A lone tryptophan sits in a loop at this binding site, near a helix that mixes oily and charged side chains. The target is the ribosomal RNA large subunit methyltransferase K/L-like methyltransferase domain-containing protein of a Poribacteria bacterium, possibly just one domain of it.

Target sequence: MIEKSNNQFALLTFAGLAKIAAEELNPSDKKKIQVHHLPNYDLSILSLSETDTSRLSFLKTVEDVFWLMGQLPLSKKVHLHQLPERIQKEQLLMGISLKNSLFHPTKPKQPSFNCFVKQDQDYPIYRRTIAQRMRSAVAQAFPKWKIRDPSSIEIWGFYIRRQLHLAFRLSDNRLRYHSKSPSHRPGALRPTIAASMVKIANLLPNDRIIDPMCGTGMILSEVIHQQSNSSNNLIGGDIDERAVTLAQKRLSQYYLHLQNWDARQLPVEPNSVDCIICNLPFGNRFSSTQENKNLYNQLITNWVTKLKKKGRMVLLTADTKSLEYALNQKRLRWEYRCKVKVLGTWASIYLIELTLDTTR

Starting 76-residue minibinder: DDDFADIDFDALPGSRRVRRAARRLYERLVADGDDWNLWLLRRVARVIRDPRNFARALRLMYRANGRGEEFERAVR

Modelled complex:
Amino acid sequence: MIEKSNNQFALLTFAGLAKIAAEELNPSDKKKIQVHHLPNYDLSILSLSETDTSRLSFLKTVEDVFWLMGQLPLSKKVHLHQLPERIQKEQLLMGISLKNSLFHPTKPKQPSFNCFVKQDQDYPIYRRTIAQRMRSAVAQAFPKWKIRDPSSIEIWGFYIRRQLHLAFRLSDNRLRYHSKSPSHRPGALRPTIAASMVKIANLLPNDRIIDPMCGTGMILSEVIHQQSNSSNNLIGGDIDERAVTLAQKRLSQYYLHLQNWDARQLPVEPNSVDCIICNLPFGNRFSSTQENKNLYNQLITNWVTKLKKKGRMVLLTADTKSLEYALNQKRLRWEYRCKVKVLGTWASIYLIELTLDTTR
Amino acid sequence: DDDFADIDFDALPGSRRVRRAARRLYERLVADGDDWNLWLLRRVARVIRDPRNFARALRLMYRANGRGEEFERAVR
């Protein structure tokens, strides 16, 4: 039976970012979200109003957006025979209409498609078998459509707790890379993680914000995107002069201060900074762990002197022990906010507030 | 095979105002030479028979061309 069109959408985020993405979508709505955990990702299923649906293309903390076409109980391979009933012409046409309306329309001469599967755990039914059967169902609905990679139409299966959620991909790489000409640099912080760090910072209009180890400027770029006119209050630097040059190129249309400096001795006045937002170096070797412990202690010692009384830091690191040690030595209150996968390594985002809690 | 037969606007699901909005969109797409959206509208018109789903698809097509307000006025 053909299911009626529905208002259910799915947001794919890096693991740990589901709540931040939901707040970005509608900060005043306390609706419960259904979060499913996948390897390295969270999938959030939401029923959306027309107003919230119109906001989907502006999300900065989300990797992909999907429209849910239906679902299928899937415990045995024979259940895949139901796919043609669940992936029909009406749903595919509605998905195309949603994609064209909410995101950037494409006008291909001929429709092309492909199907992909993500799963929460290993199952006896292989992902590639499910994807192949989904492709067959789409081809039954539209026999003239060609399978291509890349394609204008992507149908995803999210296989979670023995249910196959059938999802029409609405977004493309522009959503996750935050640019019209999407590209990524190996080793660079993902834009959606940077955007989430900025959300956690909860910036105020007059805040003075610094990224002491800015690299090519991803966090700085996200601060600009989330504040209407913050270039006068935004400062960045890095010890690598070439990284500063690339950051200046990335941010060339904005007026802000970028410097080559040593983050252990920030060249700003004491008690002058409202918020430090930084992706810390992680270290990759045994000797690098001791170097990180020393570095983090030097950074925190210096940075605390630059923060205002009620200043705060939002820091990302995979070396949580070295960071926590440095923070504890300064008797700083800190809060673990979330854990995200960065370049194959789990890293944590911390919120550190300078004010001591007298009731704690 | 699904030939590109023209739309029977009087047989479309929904209110008279919705059917008129579909005709108006069709005429605009023909005038603009927008073959992809004509392809889409012909399939939507043939396949989507539920009045609410048809109206939703049509609204989305108007919005995709920056004409969402025009649709809302047309169906009031």
């Amino acid at each position: 039976m053909i299911e009626k069109s529905n208002n259910q959408f799915a947001l794919l985020t890096f693991a740990g970012l589901a709540k931040i993405a939901a707040e970005e979508l509608n900060p005043s709505d306390k609706k419960k979200i259904q979060v499913h955990h996948l390897p390295n990702y969270d999938l959030s299923i939401l029923s959306l109003s027309e107003t919230d649906t119109s906001r989907l293309s502006f999300l900065k903390t989300v990797e992909d957006v999907f429209w849910l076409m239906g679902q299928l109980p899937l415990s045995k391979k024979v259940h895949l025979h139901q796919l043609p009933e669940r992936i029909q012409k009406e749903q595919l046409l509605m998905g195309i209409s949603l994609k064209n309306s909410l995101f950037h329309p494409t006008k291909p001469k001929q429709p092309s498609f492909n199907c992909f599967v993500k799963q929460d755990q290993d199952y006896p039914i292989y992902r590639r078998t499910i994807a192949q059967r989904m492709r067959s169902a789409v081809a039954q609905a539209f026999p003239k459509w060609k399978i291509r990679d890349p394609s204008s139409i992507e149908i995803w299966g999210f296989y979670i707790r023995r249910q196959l959620h059938l999802a029409f991909r609405l977004s493309d790489n522009r959503l996750r890379y935050h640019s019209k000409s999407p590209s990524h640099r190996p080793g660079a912080l993902r834009p959606t993680i940077a955007a989430s760090m900025v959300k956690i910072a909860n910036l105020l209009p007059n805040d003075r914000i610094i990224d002491p180890m800015c690299g090519t400027g991803m966090i700085l770029s996200e601060v600009i995107h989330q504040q209407s006119n913050s270039s006068n209050n935004l400062i960045g630097g890095d010890i690598d002069e070439r990284a500063v040059t690339l950051a200046q190129k990335r941010l060339s249309q904005y007026y802000l201060h970028l410097q080559n400096w040593d983050a252990r001795q920030l060249p700003v006045e004491p008690n002058s900074v409202d918020c430090i937002i930084c992706n810390l170096p992680f270290g990759n070797r045994f000797s690098s762990t001791q170097e990180n412990k020393n570095l983090y202690n030097q950074l925190i010692t210096n940075w605390v002197t630059k923060l205002k009384k009620k200043g705060r830091m939002v820091l990302l690191t995979a070396d949580t022990k070295s960071l926590e040690y440095a923070l504890n030595q300064k008797r700083l209150r800190w809060e673990y906010r979330c854990k995200v996968k960065v370049l194959g390594t789990w890293a944590s985002i911390y919120l550190i507030e300078l004010t001591l809690d007298t009731t704690r | 095979d699904d030939d590109f037969a023209d739309i029977d606007f009087d047989a479309l699901p929904g209110s008279r105002r919705v059917r008129r909005a579909a005709r108006r969109l069709y005429e605009r797409l023909v005038a603009d030479g927008d073959d992809w959206n004509l392809w889409l509208l012909r399939r939507v018109a043939r396949v989507i028979r539920d009045p609410r789903n048809f109206a939703r698809a049509l609204r989305l097509m108007y919005r995709a061309n920056g004409r969402g307000e025009e649709f809302e006025r047309a169906v009031r």

All structures and outcomes here come from computer predictions, and none is measured. Each candidate edits the parent sequence, the best binder so far. Edited residues belong to the binder, and the partners they touch belong to the target.

## Candidate 1

True or false: leucine in place of Ile48, a loop residue resting against the target's Glu90, strengthens binding?

False; predicted binding gets weaker. The binder settles differently, with Leu48 only grazing Leu93 and Ser97. Since the two side chains are equal in size, branching may matter here.

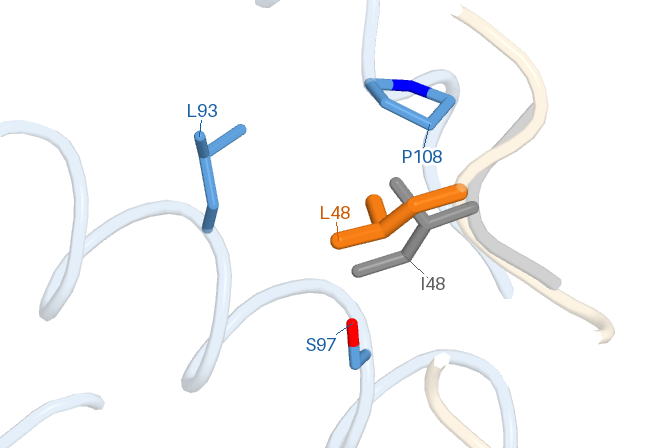
Leucine (orange) in place of Ile48 (gray, from the overlaid parent), with the target's Leu93, Ser97 and Pro108 in blue. The close-ups each come from a single predicted structure, whose polar contacts are dashed; the text follows the consensus of the predictions, so the two can differ.

## Candidate 2

The binder's Asp1 forms a salt bridge with Lys144, and Leu40, on its second helix, touches Ile96. Could you tell me whether isoleucine in place of Asp1 and lysine in place of Leu40 improve affinity?

No, predicted affinity drops sharply, and the binder cannot be placed reliably. A lost charge pair or a new charge beside oily Ile96 could be responsible.

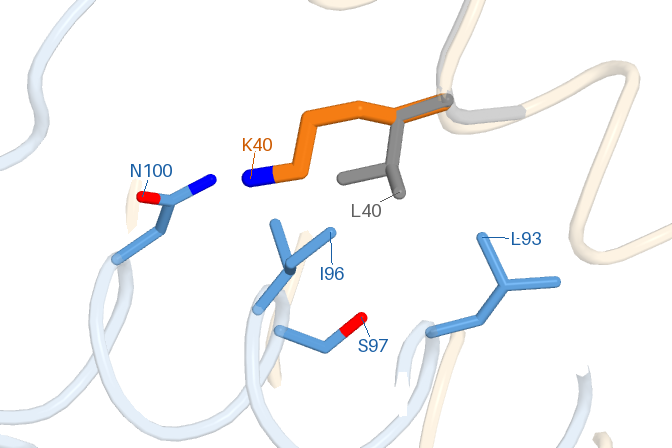
Lysine in place of Leu40, overlaid on the parent's pose, with the target's Leu93, Ile96, Ser97 and Asn100.

## Candidate 3

The binder's Asp1 pairs with Lys144, Trp39 lies against Leu93, Pro111 and Trp145, and Met61 brushes Ser97. What is expected of glutamine in place of Asp1, tyrosine in place of Trp39 and leucine in place of Met61?

Probably much diminished binding. No dependable arrangement emerges. Tyrosine may cover the hydrophobic patch less fully, but the edits cannot be separated.

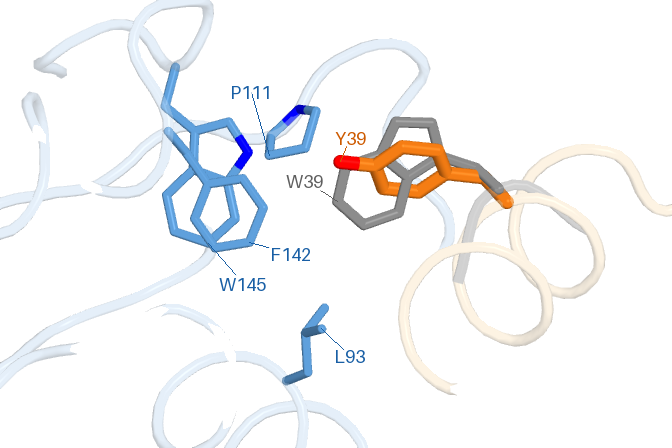
Tyrosine in place of Trp39, overlaid on the parent's pose, with the target's Leu93, Pro111, Phe142 and Trp145.

## Candidate 4

True or false: histidine in place of Asp1, the partner of Lys144, and glutamate in place of Arg59, which skims Glu50, strengthen binding?

False; modelled binding gets far weaker, and the binder's position becomes uncertain. Glutamate may repel Glu50, though losing the aspartate could also contribute.

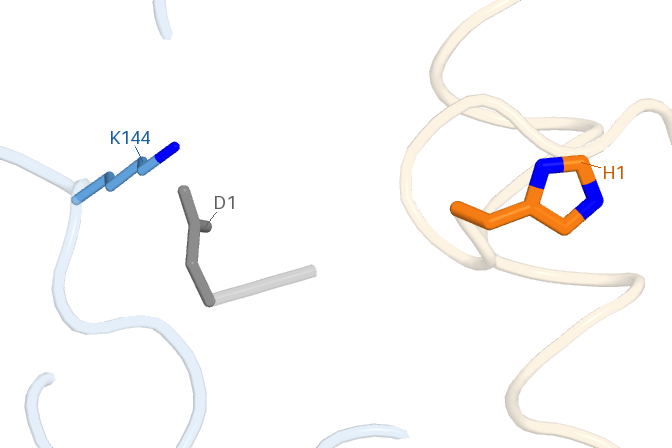
Histidine in place of Asp1, overlaid on the parent's pose, with the target's Lys144.

## Candidate 5

The binder's Tyr26, on its first helix, has no lasting target contact. Arg56, on its third, touches Met94 and hydrogen-bonds to Asn7 and the Asn6 backbone. Do glutamate in place of Tyr26 and tyrosine in place of Arg56 improve affinity?

Yes, predicted affinity improves, and both edits enter the parent sequence. Glu26 finds no steady partner, while Tyr56 lies against Met94 and Leu98. A ring plausibly suits that greasy surface, although this pairing cannot assign the credit.

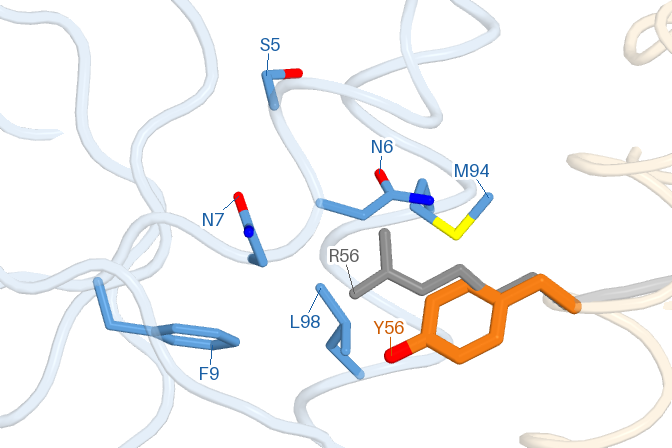
Tyrosine in place of Arg56, with the target's Asn6, Asn7, Met94 and Leu98.

## Candidate 6

In this parent, the binder's loop residues Asp34 and Asp50 lack steady partners, while Arg43 touches Leu93 near the like-charged Lys89. What is the expected outcome of glutamate in place of Asp34, tyrosine in place of Arg43 and glutamine in place of Asp50?

Probably greatly diminished binding. Tyr43 meets Leu93 and Phe142, Gln50 grazes Glu90, and Glu34 stays unengaged. The binder's Trp39 trades Leu93 for Pro111, a disturbance that may outweigh any relief of charge repulsion.

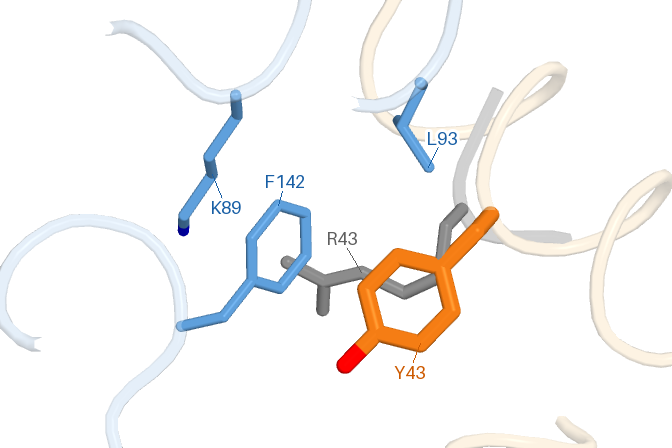
Tyrosine in place of Arg43, with the target's Lys89, Leu93 and Phe142.

## Candidate 7

True or false: lysine in place of Ile48, which leans on Glu90, strengthens binding?

False; computed binding gets much weaker. The binder docks differently, and Lys48 hydrogen-bonds to the Asn100 backbone instead of pairing with Glu90. Isoleucine's shape seems more useful here than an opposite charge.

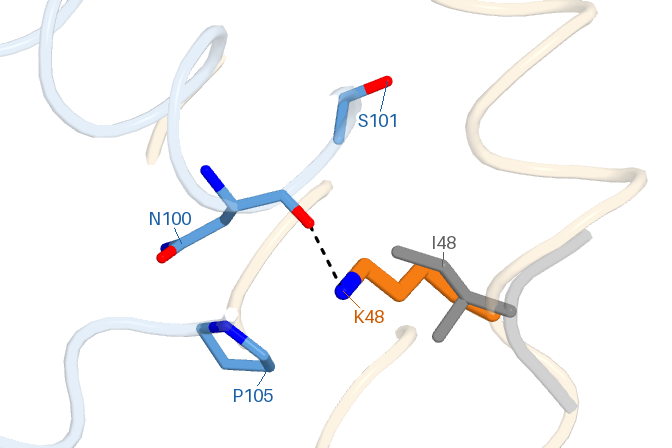
Lysine in place of Ile48, with the parent overlaid and the target's Asn100, Ser101 and Pro105.

## Candidate 8

The binder's Leu40 touches Ile96, and Asn53, on its third helix, hydrogen-bonds to Glu90. Would glutamine in place of Leu40 and arginine in place of Asn53 improve affinity?

No, predicted affinity falls steeply, leaving no trustworthy placement. As in candidate 2, a polar residue replaces the leucine facing Ile96, a plausible cause that neither candidate isolates.

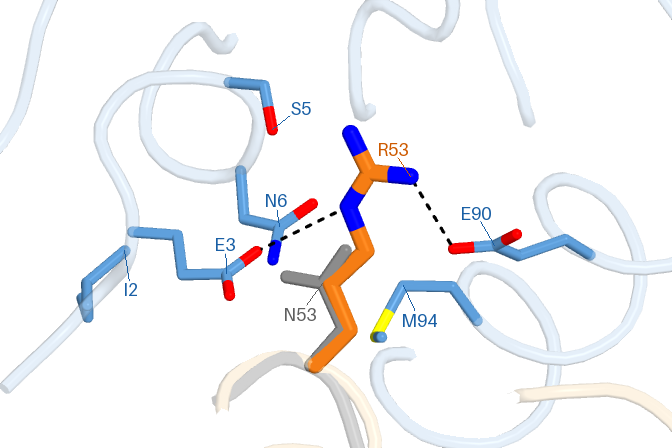
Arginine in place of Asn53, with the target's Glu3, Glu90 and Met94.

## Candidate 9

What is the expected outcome of asparagine in place of Met61, a third-helix residue that only brushes Ser97?

Probably improved binding, so the edit joins the parent sequence. Asn61 hydrogen-bonds to Ser97, suggesting that a short amide suits this hydroxyl better than a long nonpolar chain.

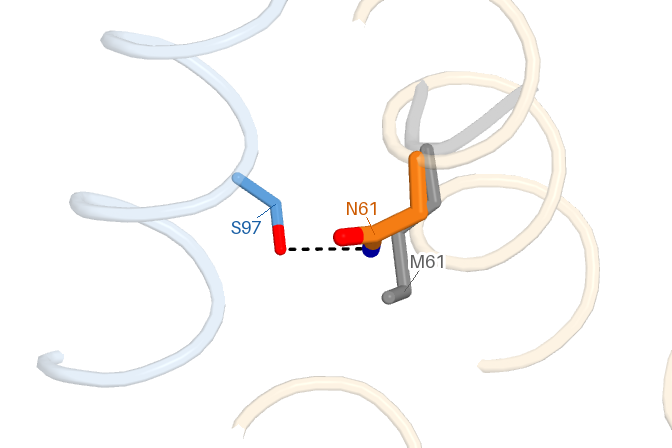
Asparagine in place of Met61, with the target's Ser97.

## Candidate 10

The binder's Asp34 now forms a salt bridge with Lys107, as Arg63 does with Glu50, and Ile48 rests on Glu90. True or false: glutamine in place of Asp34, arginine in place of Ile48 and asparagine in place of Arg63 strengthen binding?

False; predicted binding is far weaker, with no reliable docking. Removing the charge pairs and replacing the isoleucine could each contribute.

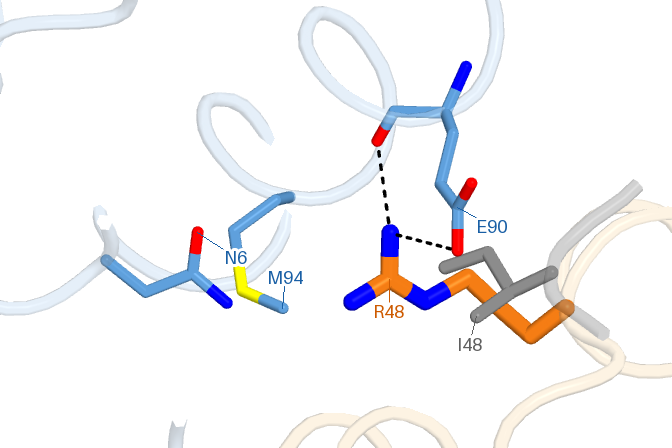
Arginine in place of Ile48, with the target's Asn6, Glu90 and Met94.

## Candidate 11

On the binder's second helix, Trp39 nestles against Leu93, Phe142 and Trp145, while Val44 skims Leu93 and Ser97. Could you say whether leucine in place of Trp39 and glutamine in place of Val44 improve affinity?

No, modelled affinity drops. Gln44 presses against Leu93 and hydrogen-bonds to its backbone and to Ser97, and the binder's Leu40 also reaches Leu93. Leu39, however, has no steady contact, so the gains apparently cannot repay the lost aromatic packing.

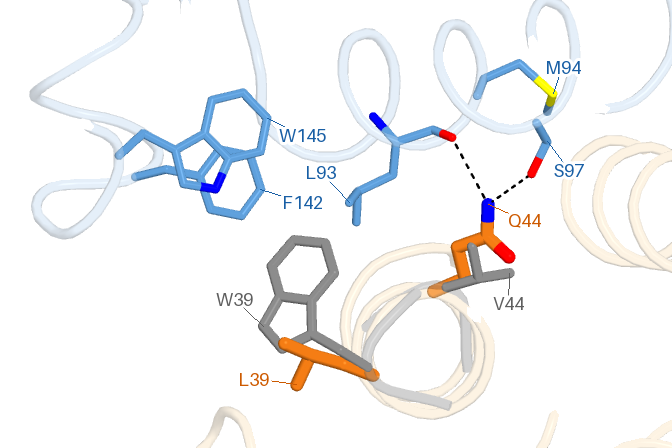
Leucine in place of Trp39 and glutamine in place of Val44, with the target's Leu93, Ser97, Phe142 and Trp145.

## Candidate 12

What is expected of leucine in place of Tyr56, which now touches Ile2, Met94 and Leu98?

Probably diminished binding. Leu56 meets Asn6 and Met94 but misses Ile2 and Leu98. Elsewhere, the binder's Asp1 gains a salt bridge with Lys144, and its Trp36 leaves Pro108. Leucine is hydrophobic but likely lacks the ring's reach.

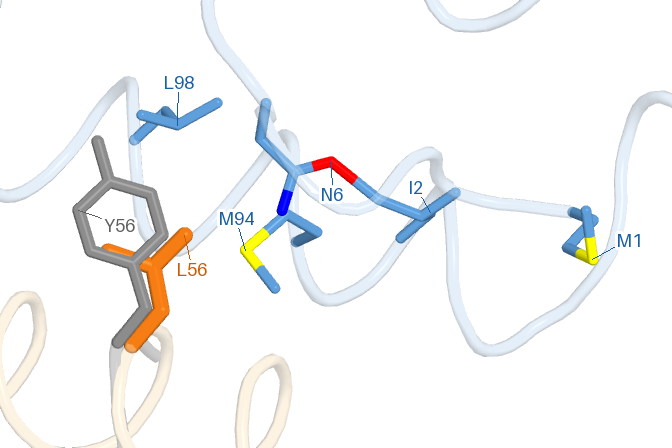
Leucine in place of Tyr56, with the target's Ile2, Asn6, Met94 and Leu98.

## Candidate 13

True or false: arginine in place of Tyr56, restoring the original residue beside Ile2, Met94 and Leu98, strengthens binding?

False; computed binding gets much weaker. Arg56 keeps only Met94, the binder's Asp34 loses Lys107, and its Trp39 loses Phe142 and Trp145. This lone reversal supports tyrosine as the useful edit in candidate 5.

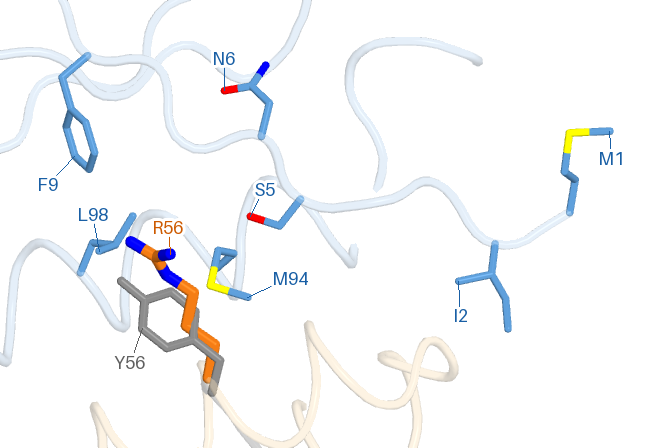
Arginine in place of Tyr56, with the target's Ile2, Met94 and Leu98.

## Candidate 14

Does leucine in place of Arg59, a third-helix residue in light contact with Met1 and Glu50, improve affinity?

No, predicted affinity drops sharply. Leu59 rests on Ile2, but the binder's Asp34 parts from Lys107, and its Trp39 from Phe142 and Trp145. Positive charge near Glu50 may help seat the binder, consistent with candidate 4, though such faint contacts hardly explain so large a loss.

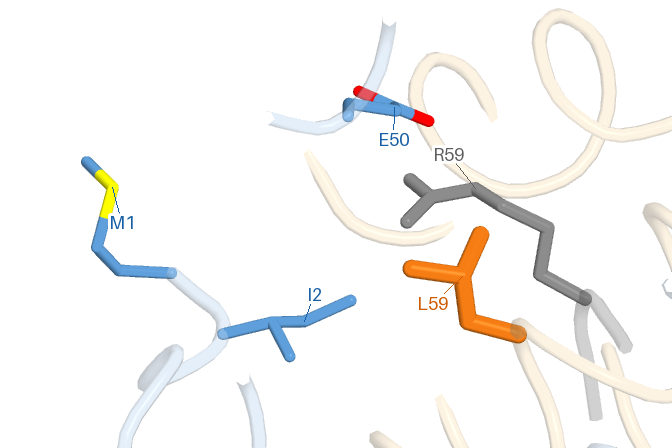
Leucine in place of Arg59, with the target's Met1, Ile2 and Glu50.

## Candidate 15

The binder's Trp36, on its second helix, hydrogen-bonds to the Thr106 backbone and lies against Lys107, Pro108 and Pro111. What is the expected outcome of arginine in place of Trp36?

Probably much diminished binding. Arg36 bonds to the backbones of Thr106 and Lys107 and still touches Lys107 and Pro108, but misses Pro111. The binder's Asn53 gains Met94 and its Tyr56 gains Asn6, while its Asp34 and Trp39 suffer the same losses as in candidate 14. A broad ring likely fits these prolines better than a flexible, charged chain.

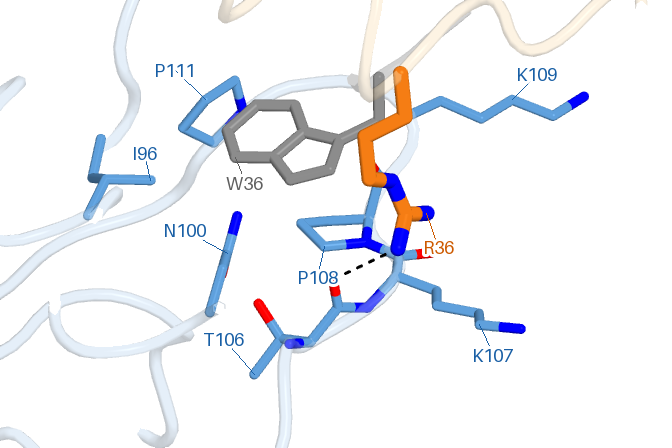
Arginine in place of Trp36, with the target's Thr106, Lys107, Pro108 and Pro111.

## Candidate 16

The binder's Val30, on its first helix, has no steady partner, Arg52 forms a salt bridge with Glu3, and Asn53 hydrogen-bonds to Glu90. True or false: lysine in place of Val30, aspartate in place of Arg52 and arginine in place of Asn53 strengthen binding?

True, predicted binding improves, and all three edits are kept. Arg53 lies against Lys4 and Glu90, forming a salt bridge with the latter. Lys30 and Asp52 make no lasting target contact, and the binder's Tyr56 loses Leu98. The new bridge may help, but Arg53 also appears in the much poorer candidate 8, so the accompanying edits or the changed parent seem to matter.

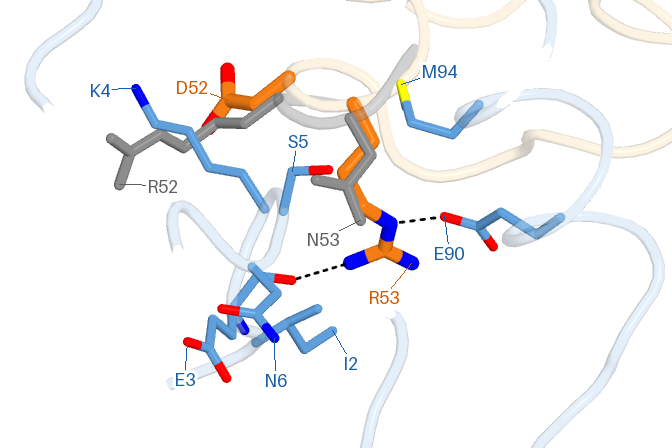
Aspartate in place of Arg52 and arginine in place of Asn53, with the target's Glu3, Lys4 and Glu90.

## What does this target want from a binder?

Candidate 16 is the best design overall, with predicted binding far better than the start's. It carries Glu26, Lys30, Asp52, Arg53, Tyr56 and Asn61.

Final sequence: DDDFADIDFDALPGSRRVRRAARRLEERLKADGDDWNLWLLRRVARVIRDPDRFAYALRLNYRANGRGEEFERAVR

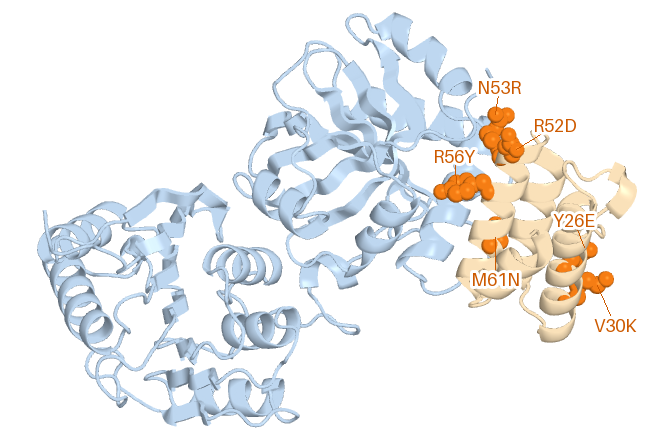
The final complex, with the target pale blue, the binder pale orange and side chains that differ from the start as orange spheres.

The predictions favor large aromatic side chains at three binder positions: Trp36 against the target's Pro108 and Pro111, Trp39 against Leu93, Phe142 and Trp145, and Tyr56 against Met94. They also favor keeping the binder's aliphatic Leu40 beside Ile96 and Ile48 beside Glu90, although the leucine is only ever edited alongside other residues.

Around this core, they favor a short hydrogen-bonding residue at binder position 61 for Ser97, and arginine at 59. The best design also has salt bridges from its Asp3, Asp34, Arg53 and Arg63 to the target's Lys144, Lys107, Glu90 and Glu50 respectively, none tested alone.

The predictions discourage shrinking the aromatic residues or swapping them for arginine, making position 40 polar, and replacing Ile48 with leucine or a positive charge. They also warn against judging an edit by its new contacts alone, since a local gain often comes with losses elsewhere in the interface.